Scientist: The target is the PRC-barrel domain-containing protein from Cuniculiplasma.

Target sequence: MNYIAMTLKRLKKVSGKSIATSDGRIVGRIVDFITDEGTGSIMEILAVPAPGKIENLKKDMDGRYIIPYSIVRPGQDFLVVDAEKLRRLK

Starting minibinder: SELEKLKELLSLAREYFEELKKVILPGSGEKSKKRQKEIKEKIKKLVEEVEKGKVPKEDEKEKRKILKIVKGILKTADELIKLFQ

The structures and binding outcomes here are computational estimates, and none has been measured.

The first variant is T76S, in the binder's helix 3, where threonine hydrogen-bonds to the backbone of target G40 and rests against I42. What happens?

Colleague: Predicted affinity increases sharply, and this becomes the incumbent. Serine keeps those contacts and adds a hydrogen bond to the I42 backbone. Binder F17 now reaches target I42, while binder E79 and L83 reach target Y69. Removing the methyl group probably lets the hydroxyl settle closer to the target loop.

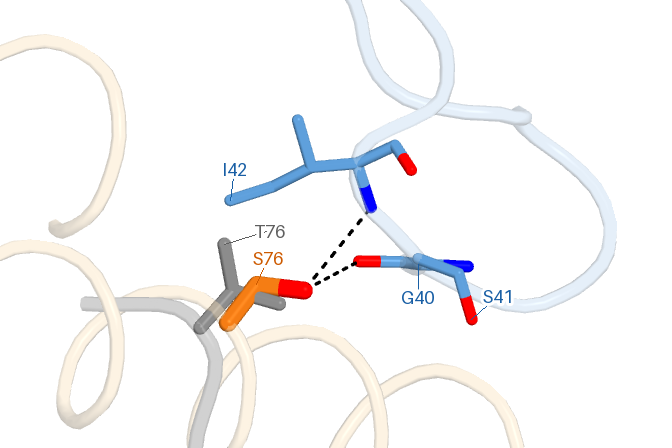
T76S beside target G40, S41 and I42, with the old side chain gray, the new one orange and target residues blue. Here and below, any dashes link polar atoms that lie close in one sampled model; the discussion ignores those that don't recur across predictions.

Scientist: What about F17Y in helix 1? The phenylalanine lies against target F33, T35 and I42.

Colleague: It is predicted to weaken binding. Tyrosine keeps T35 and hydrogen-bonds to the F33 backbone, but loses the packing against F33 and I42. Accommodating the hydroxyl may draw the ring away from its nonpolar neighbours.

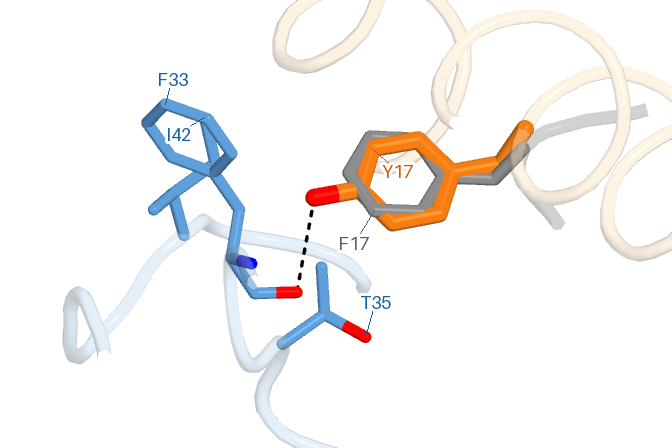
F17Y with target F33, T35 and I42.

Scientist: And E41A, in helix 2, where the glutamate has no lasting contact with the target?

Colleague: That is predicted to be harmless, though no improvement, so the incumbent stays. Alanine makes no regular contact either, which probably explains the indifference.

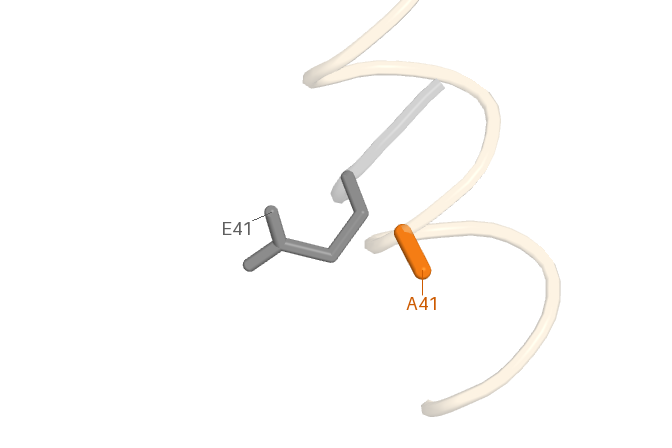
E41A, with no target residue near enough to draw.

Scientist: Take K21E with F84L. Binder K21 forms a salt bridge with target D32, lies against F33 and hydrogen-bonds to its backbone. Binder F84, just past helix 3, contacts target K17 and F33.

Colleague: Together they are predicted to weaken binding severely, and the binder can no longer be placed reliably. Glutamate would put a negative charge beside D32, a plausible cause, but this variant cannot separate the two substitutions.

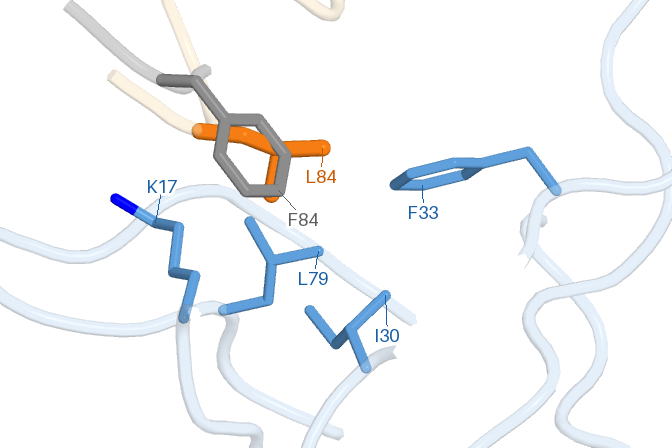
F84L, with the variant laid onto the earlier pose, beside target K17, I30, F33 and L79.

Scientist: How does I24Y fare? That helix 1 isoleucine only grazes target F33.

Colleague: It is predicted to be helpful and joins T76S in the incumbent. Tyrosine itself just brushes target K13 and G16. Binder L25 gains target D32 and binder L83 gains F33, while binder P26 loses G16 and L80 loses I42. The benefit may come from how the neighbours settle, since the ring's own contacts explain little.

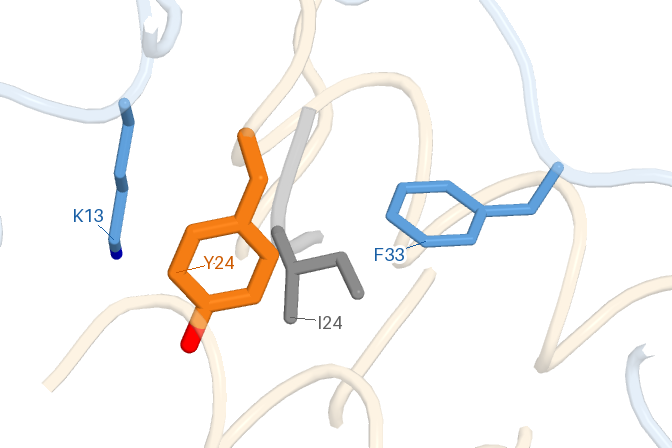
I24Y with target K13 and F33.

Scientist: Suppose G72T comes with F84Q. The helix 3 glycine sits lightly against target T39 and G40, and F84 touches target K17 and F33.

Colleague: Predicted affinity decreases steeply, and the pose shifts. T72 presses against target T39, G40 and S41, while Q84 meets V14 and bonds to K17 through its backbone. Binder Y24 gains target K17, I30 and F33, but L25 loses D32 and F33, and S76 loses its bond to I42. Either crowding at 72 or polarity at 84 could be responsible.

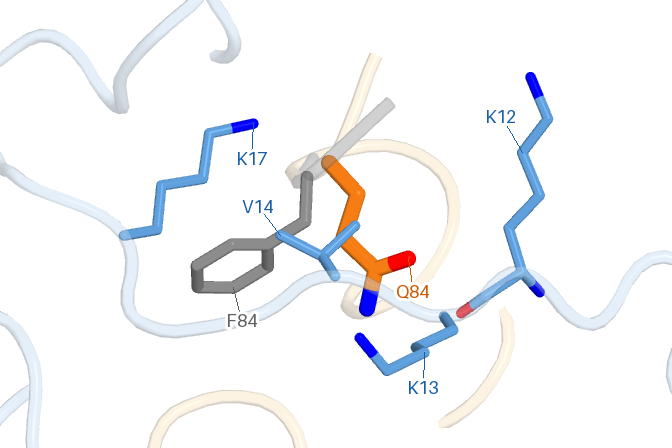
F84Q, with the old binder laid onto the new pose, beside target K12, K13, V14 and K17.

Scientist: Does K42E matter? This helix 2 lysine makes no persistent target contact.

Colleague: Predicted affinity is essentially unchanged, and it is not kept. Glutamate also stays clear of the target, which probably makes the charge reversal tolerable. Binder I73 loses target G40 at no evident cost.

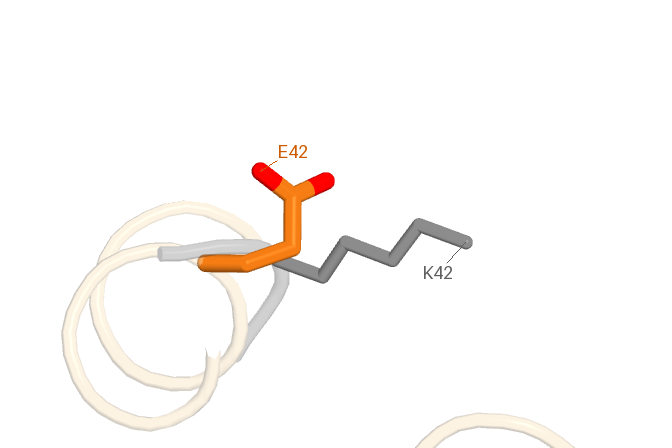
K42E, with the old binder laid onto the new pose and no target residue near enough to draw.

Scientist: What does F17L do to the binder ring that spans target F33, T35 and I42?

Colleague: The substitution is predicted to be harmful. Leucine manages only a glancing touch on T35, and binder I73 loses target G40. Being hydrophobic seems insufficient without the ring's reach.

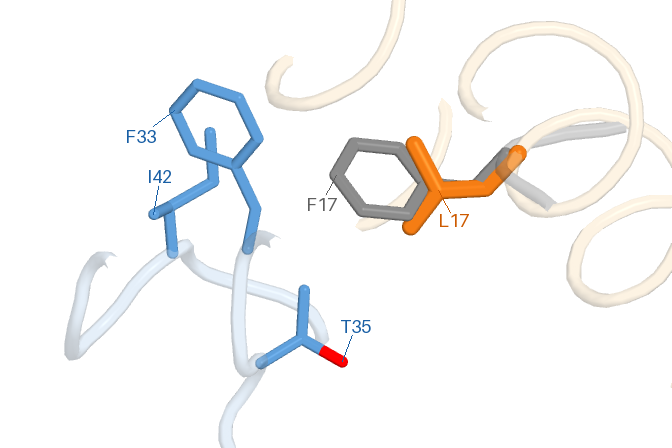
F17L with target F33, T35 and I42.

Scientist: And Y24T, replacing the binder tyrosine that brushes target K13 and G16?

Colleague: Predicted affinity decreases. Threonine skims target G16 and F33, and binder L25 loses D32 and F33. Like the original isoleucine, threonine is smaller and beta-branched, and may support the neighbouring leucine less well.

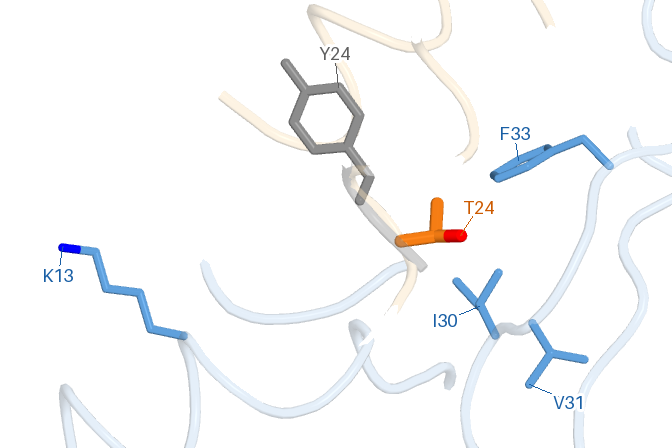
Y24T with target K13, I30, V31 and F33.

Scientist: Then consider L25N. That leucine, in helix 1, covers target I30, V31, D32 and F33.

Colleague: This is predicted to weaken binding. Asparagine retains only faint contact with I30 and V31. A polar amide is probably a poor cover for this largely nonpolar stretch of strand.

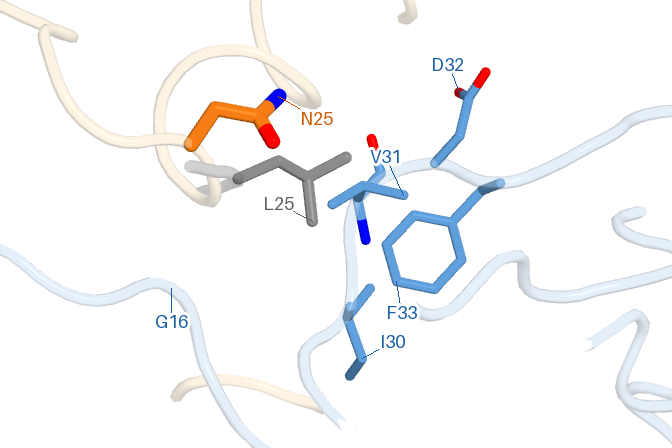
L25N with target G16, I30, V31, D32 and F33.

Scientist: What of Y16L, at a helix 1 tyrosine with no sustained target contact?

Colleague: It is predicted to be very harmful. Leucine makes no regular contact either, so the interface does not explain this. The tyrosine might support the binder's own fold.

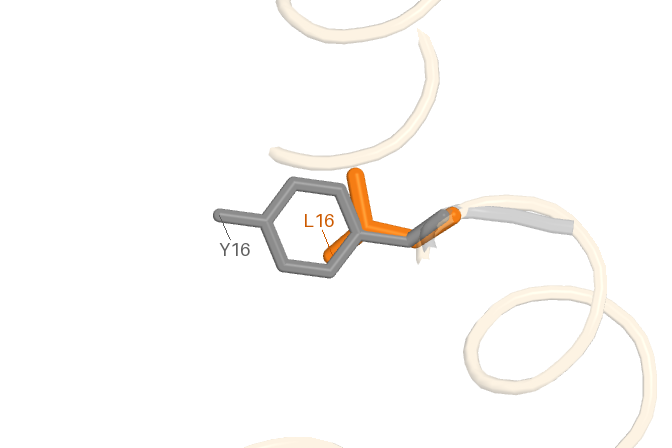
Y16L, with no target residue near enough to draw.

Scientist: How about L80N with L83D, both in helix 3? L80 touches target F33. L83 touches target F33, Y69, P74 and L79, and its backbone bonds to target K17.

Colleague: The pair is predicted to weaken binding drastically, and no trustworthy bound arrangement emerges. Burying an amide and a charge against this hydrophobic surface is probably costly, though their shares are unknown.

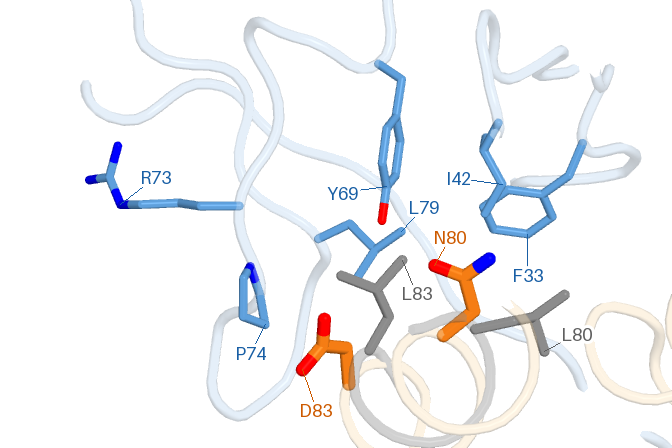
L83D and L80N, with the variant laid onto the earlier pose, beside target F33, I42, Y69, R73, P74 and L79.

Scientist: And K71N? This lysine is also in helix 3, but has no consistent partner on the target.

Colleague: It is predicted to be neutral, leaving the incumbent in place. Asparagine finds no steady partner either, so the interface apparently has little use for this side chain.

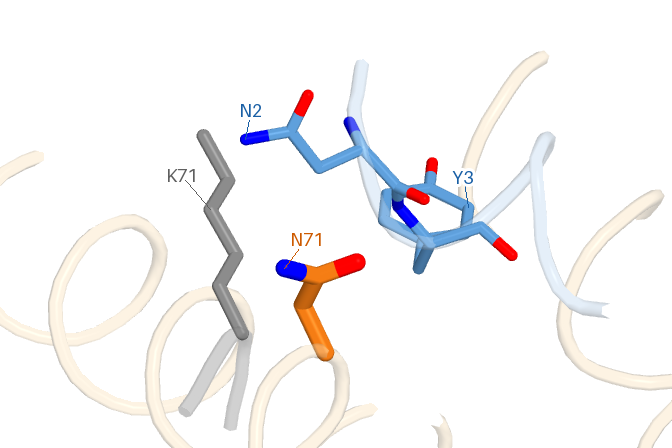
K71N with target N2 and Y3.

Scientist: What happens with F17I, again replacing the binder ring against target F33, T35 and I42?

Colleague: Predicted affinity decreases markedly. Isoleucine only grazes T35, and binder L80 regaining target I42 does not compensate. Tyrosine, leucine and isoleucine all lose the packing against F33 and I42, suggesting that this site suits a plain aromatic ring. Isoleucine's beta branch may also sit less comfortably in the helix.

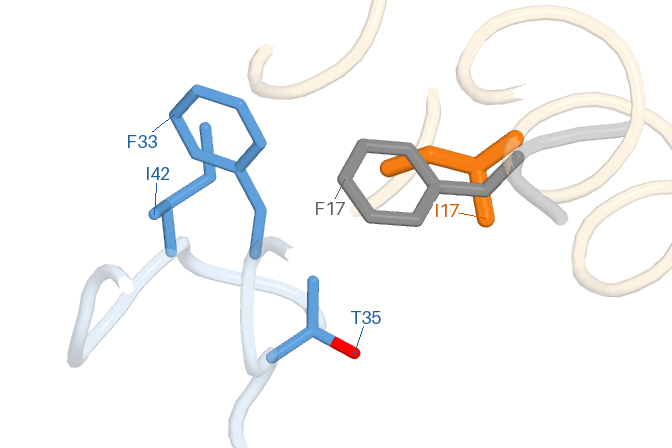
F17I with target F33, T35 and I42.

Scientist: Take L12E with F84L. Binder L12, in helix 1, has no regular target contact, and F84 leans on target K17 and F33.

Colleague: The pair is predicted to strengthen binding, and both enter the incumbent. The pose shifts. E12 stays off the target, while L84 keeps target K17 and trades F33 for G75, F78 and L79. Binder Y24 now lies against target K17 and F33 and bonds to K17 through its backbone. Binder F17 loses target F33, L25 loses D32 and I73 loses G40.

Leucine may fit better beside the target's G75 loop, but neither substitution is tested alone. Its success in this pair does add suspicion to K21E in the earlier one, although the backgrounds differ.

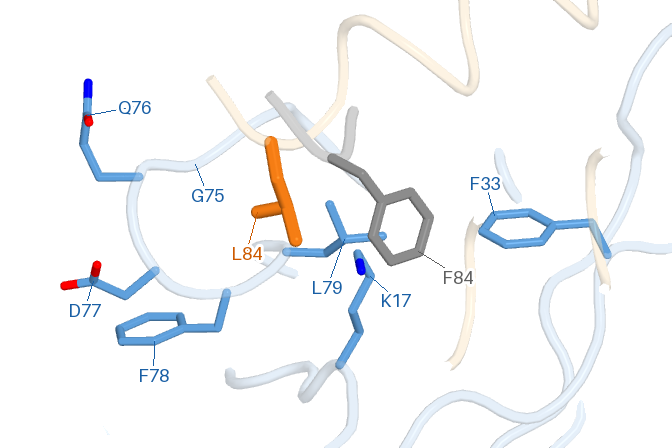
F84L with target K17, F33, G75, Q76, D77, F78 and L79.

Scientist: What about L83W? The binder leucine now nestles among target F33, Y69, P74 and L79, with a hydrogen bond between its backbone and that of G75.

Colleague: That is predicted to be strongly harmful. Tryptophan hydrogen-bonds to Y69 and contacts Y69, V72, R73, P74 and L79, but gives up F33 and the G75 bond. Binder Y24 loses its bond to target K17, and L25 loses I30 and F33. The bulky ring probably pries the binder away from its other anchors.

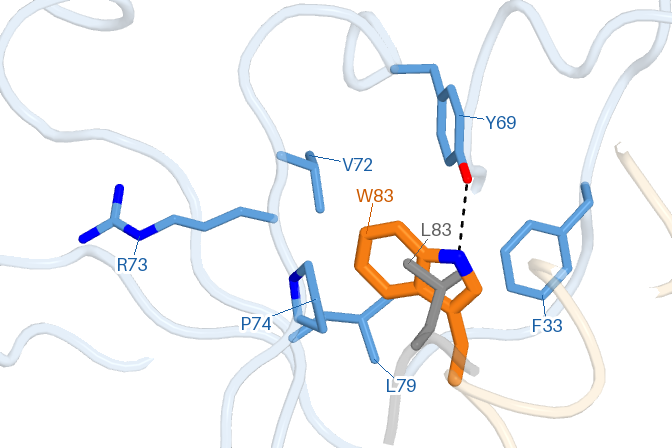
L83W with target F33, Y69, V72, R73, P74 and L79.

Scientist: And Y24F with E79K? Binder Y24 rests on target K17 and F33, with its backbone bond to K17. Binder E79, in helix 3, hydrogen-bonds to target Y69.

Colleague: Predicted affinity decreases greatly. F24 has no dependable target contact, and K79 touches Y69 without the hydrogen bond. Backbone bonds from binder G27 to target K17 and from L83 to G75 disappear, as does L84's contact with G75. Both helices seem to loosen, and either substitution could be the cause.

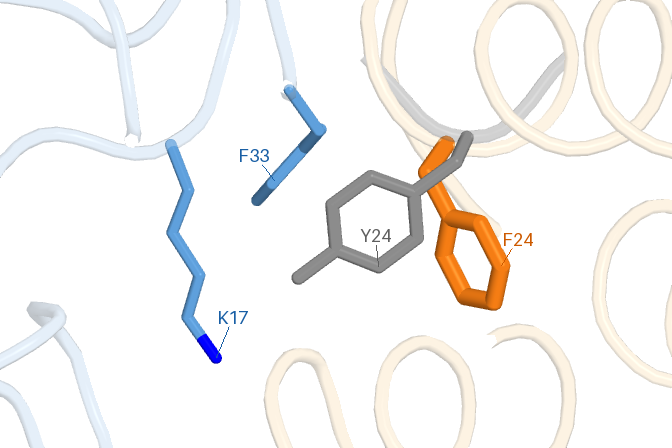
Y24F, from the variant with E79K, beside target K17 and F33.

Scientist: What if Y24F instead accompanies I69D? Y24 has those same contacts, and binder I69, in helix 3, sits against target G38.

Colleague: This is predicted to weaken binding greatly, leaving the binder's position uncertain. Aspartate would replace a nonpolar contact with a charge near the loop carrying target E37, which may be unfavorable. Y24F appears in both of these pairs but never alone, so the hydroxyl's importance remains open.

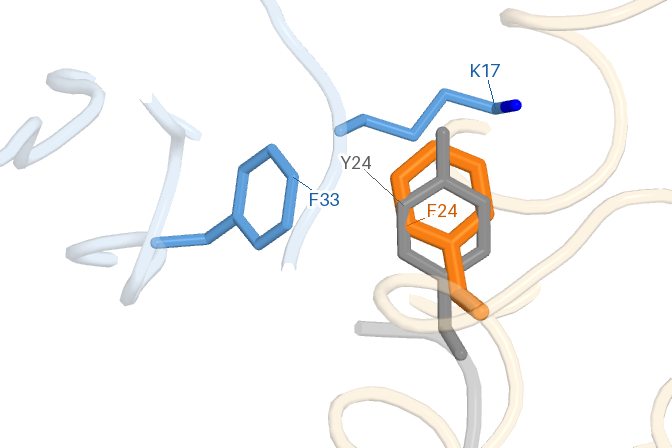
Y24F, from the variant with I69D, beside target K17 and F33.

Scientist: Which design comes out best overall?

Colleague: The incumbent carrying L12E, I24Y, T76S and F84L. It is predicted to bind much more strongly than the start, with a confidently modelled interface.

Its sequence is: SELEKLKELLSEAREYFEELKKVYLPGSGEKSKKRQKEIKEKIKKLVEEVEKGKVPKEDEKEKRKILKIVKGILKSADELIKLLQ

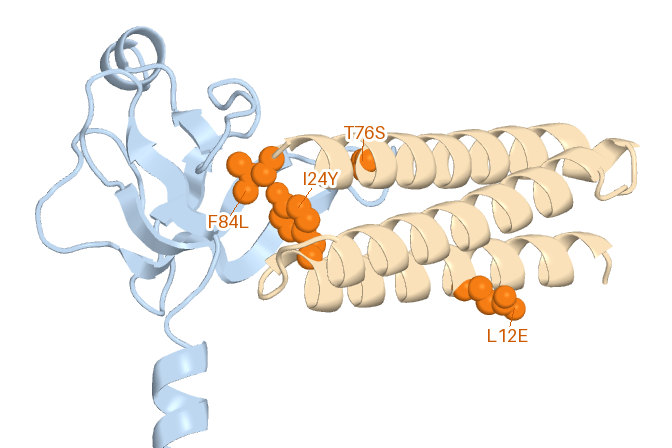
The final complex, with the target pale blue, the binder pale orange and side chains that differ from the start as orange spheres.

Scientist: So what does this target want from a binder?

Colleague: The predictions favor well-fitted nonpolar side chains around target F33, bordered by hydrogen bonds. On the binder's helix 1, that means phenylalanine at 17 against target T35 and I42, tyrosine at 24 against K17 and F33, and leucine at 25 over I30, V31 and F33. Binder K21 supplies a positive charge for target D32, and R14 bonds to the E37 backbone.

On helix 3, they favor a small hydroxyl, serine, at 76 for the backbone of target G40 and I42, and leucine at 83 among F33, Y69, P74 and L79. The best design also sets I69 against target G38, E79 against Y69, L80 against F33 and L84 beside G75, F78 and L79, though evidence for these and K21 comes from paired substitutions.

Binder positions 41, 42 and 71 tolerate the changes tried, whereas Y16 is worth keeping despite lying off the interface. The predictions argue against replacing F17, shrinking Y24, putting tryptophan at 83 or making L25 polar and, less certainly, against polar residues at 69, 80 and 83 or an acid facing target D32.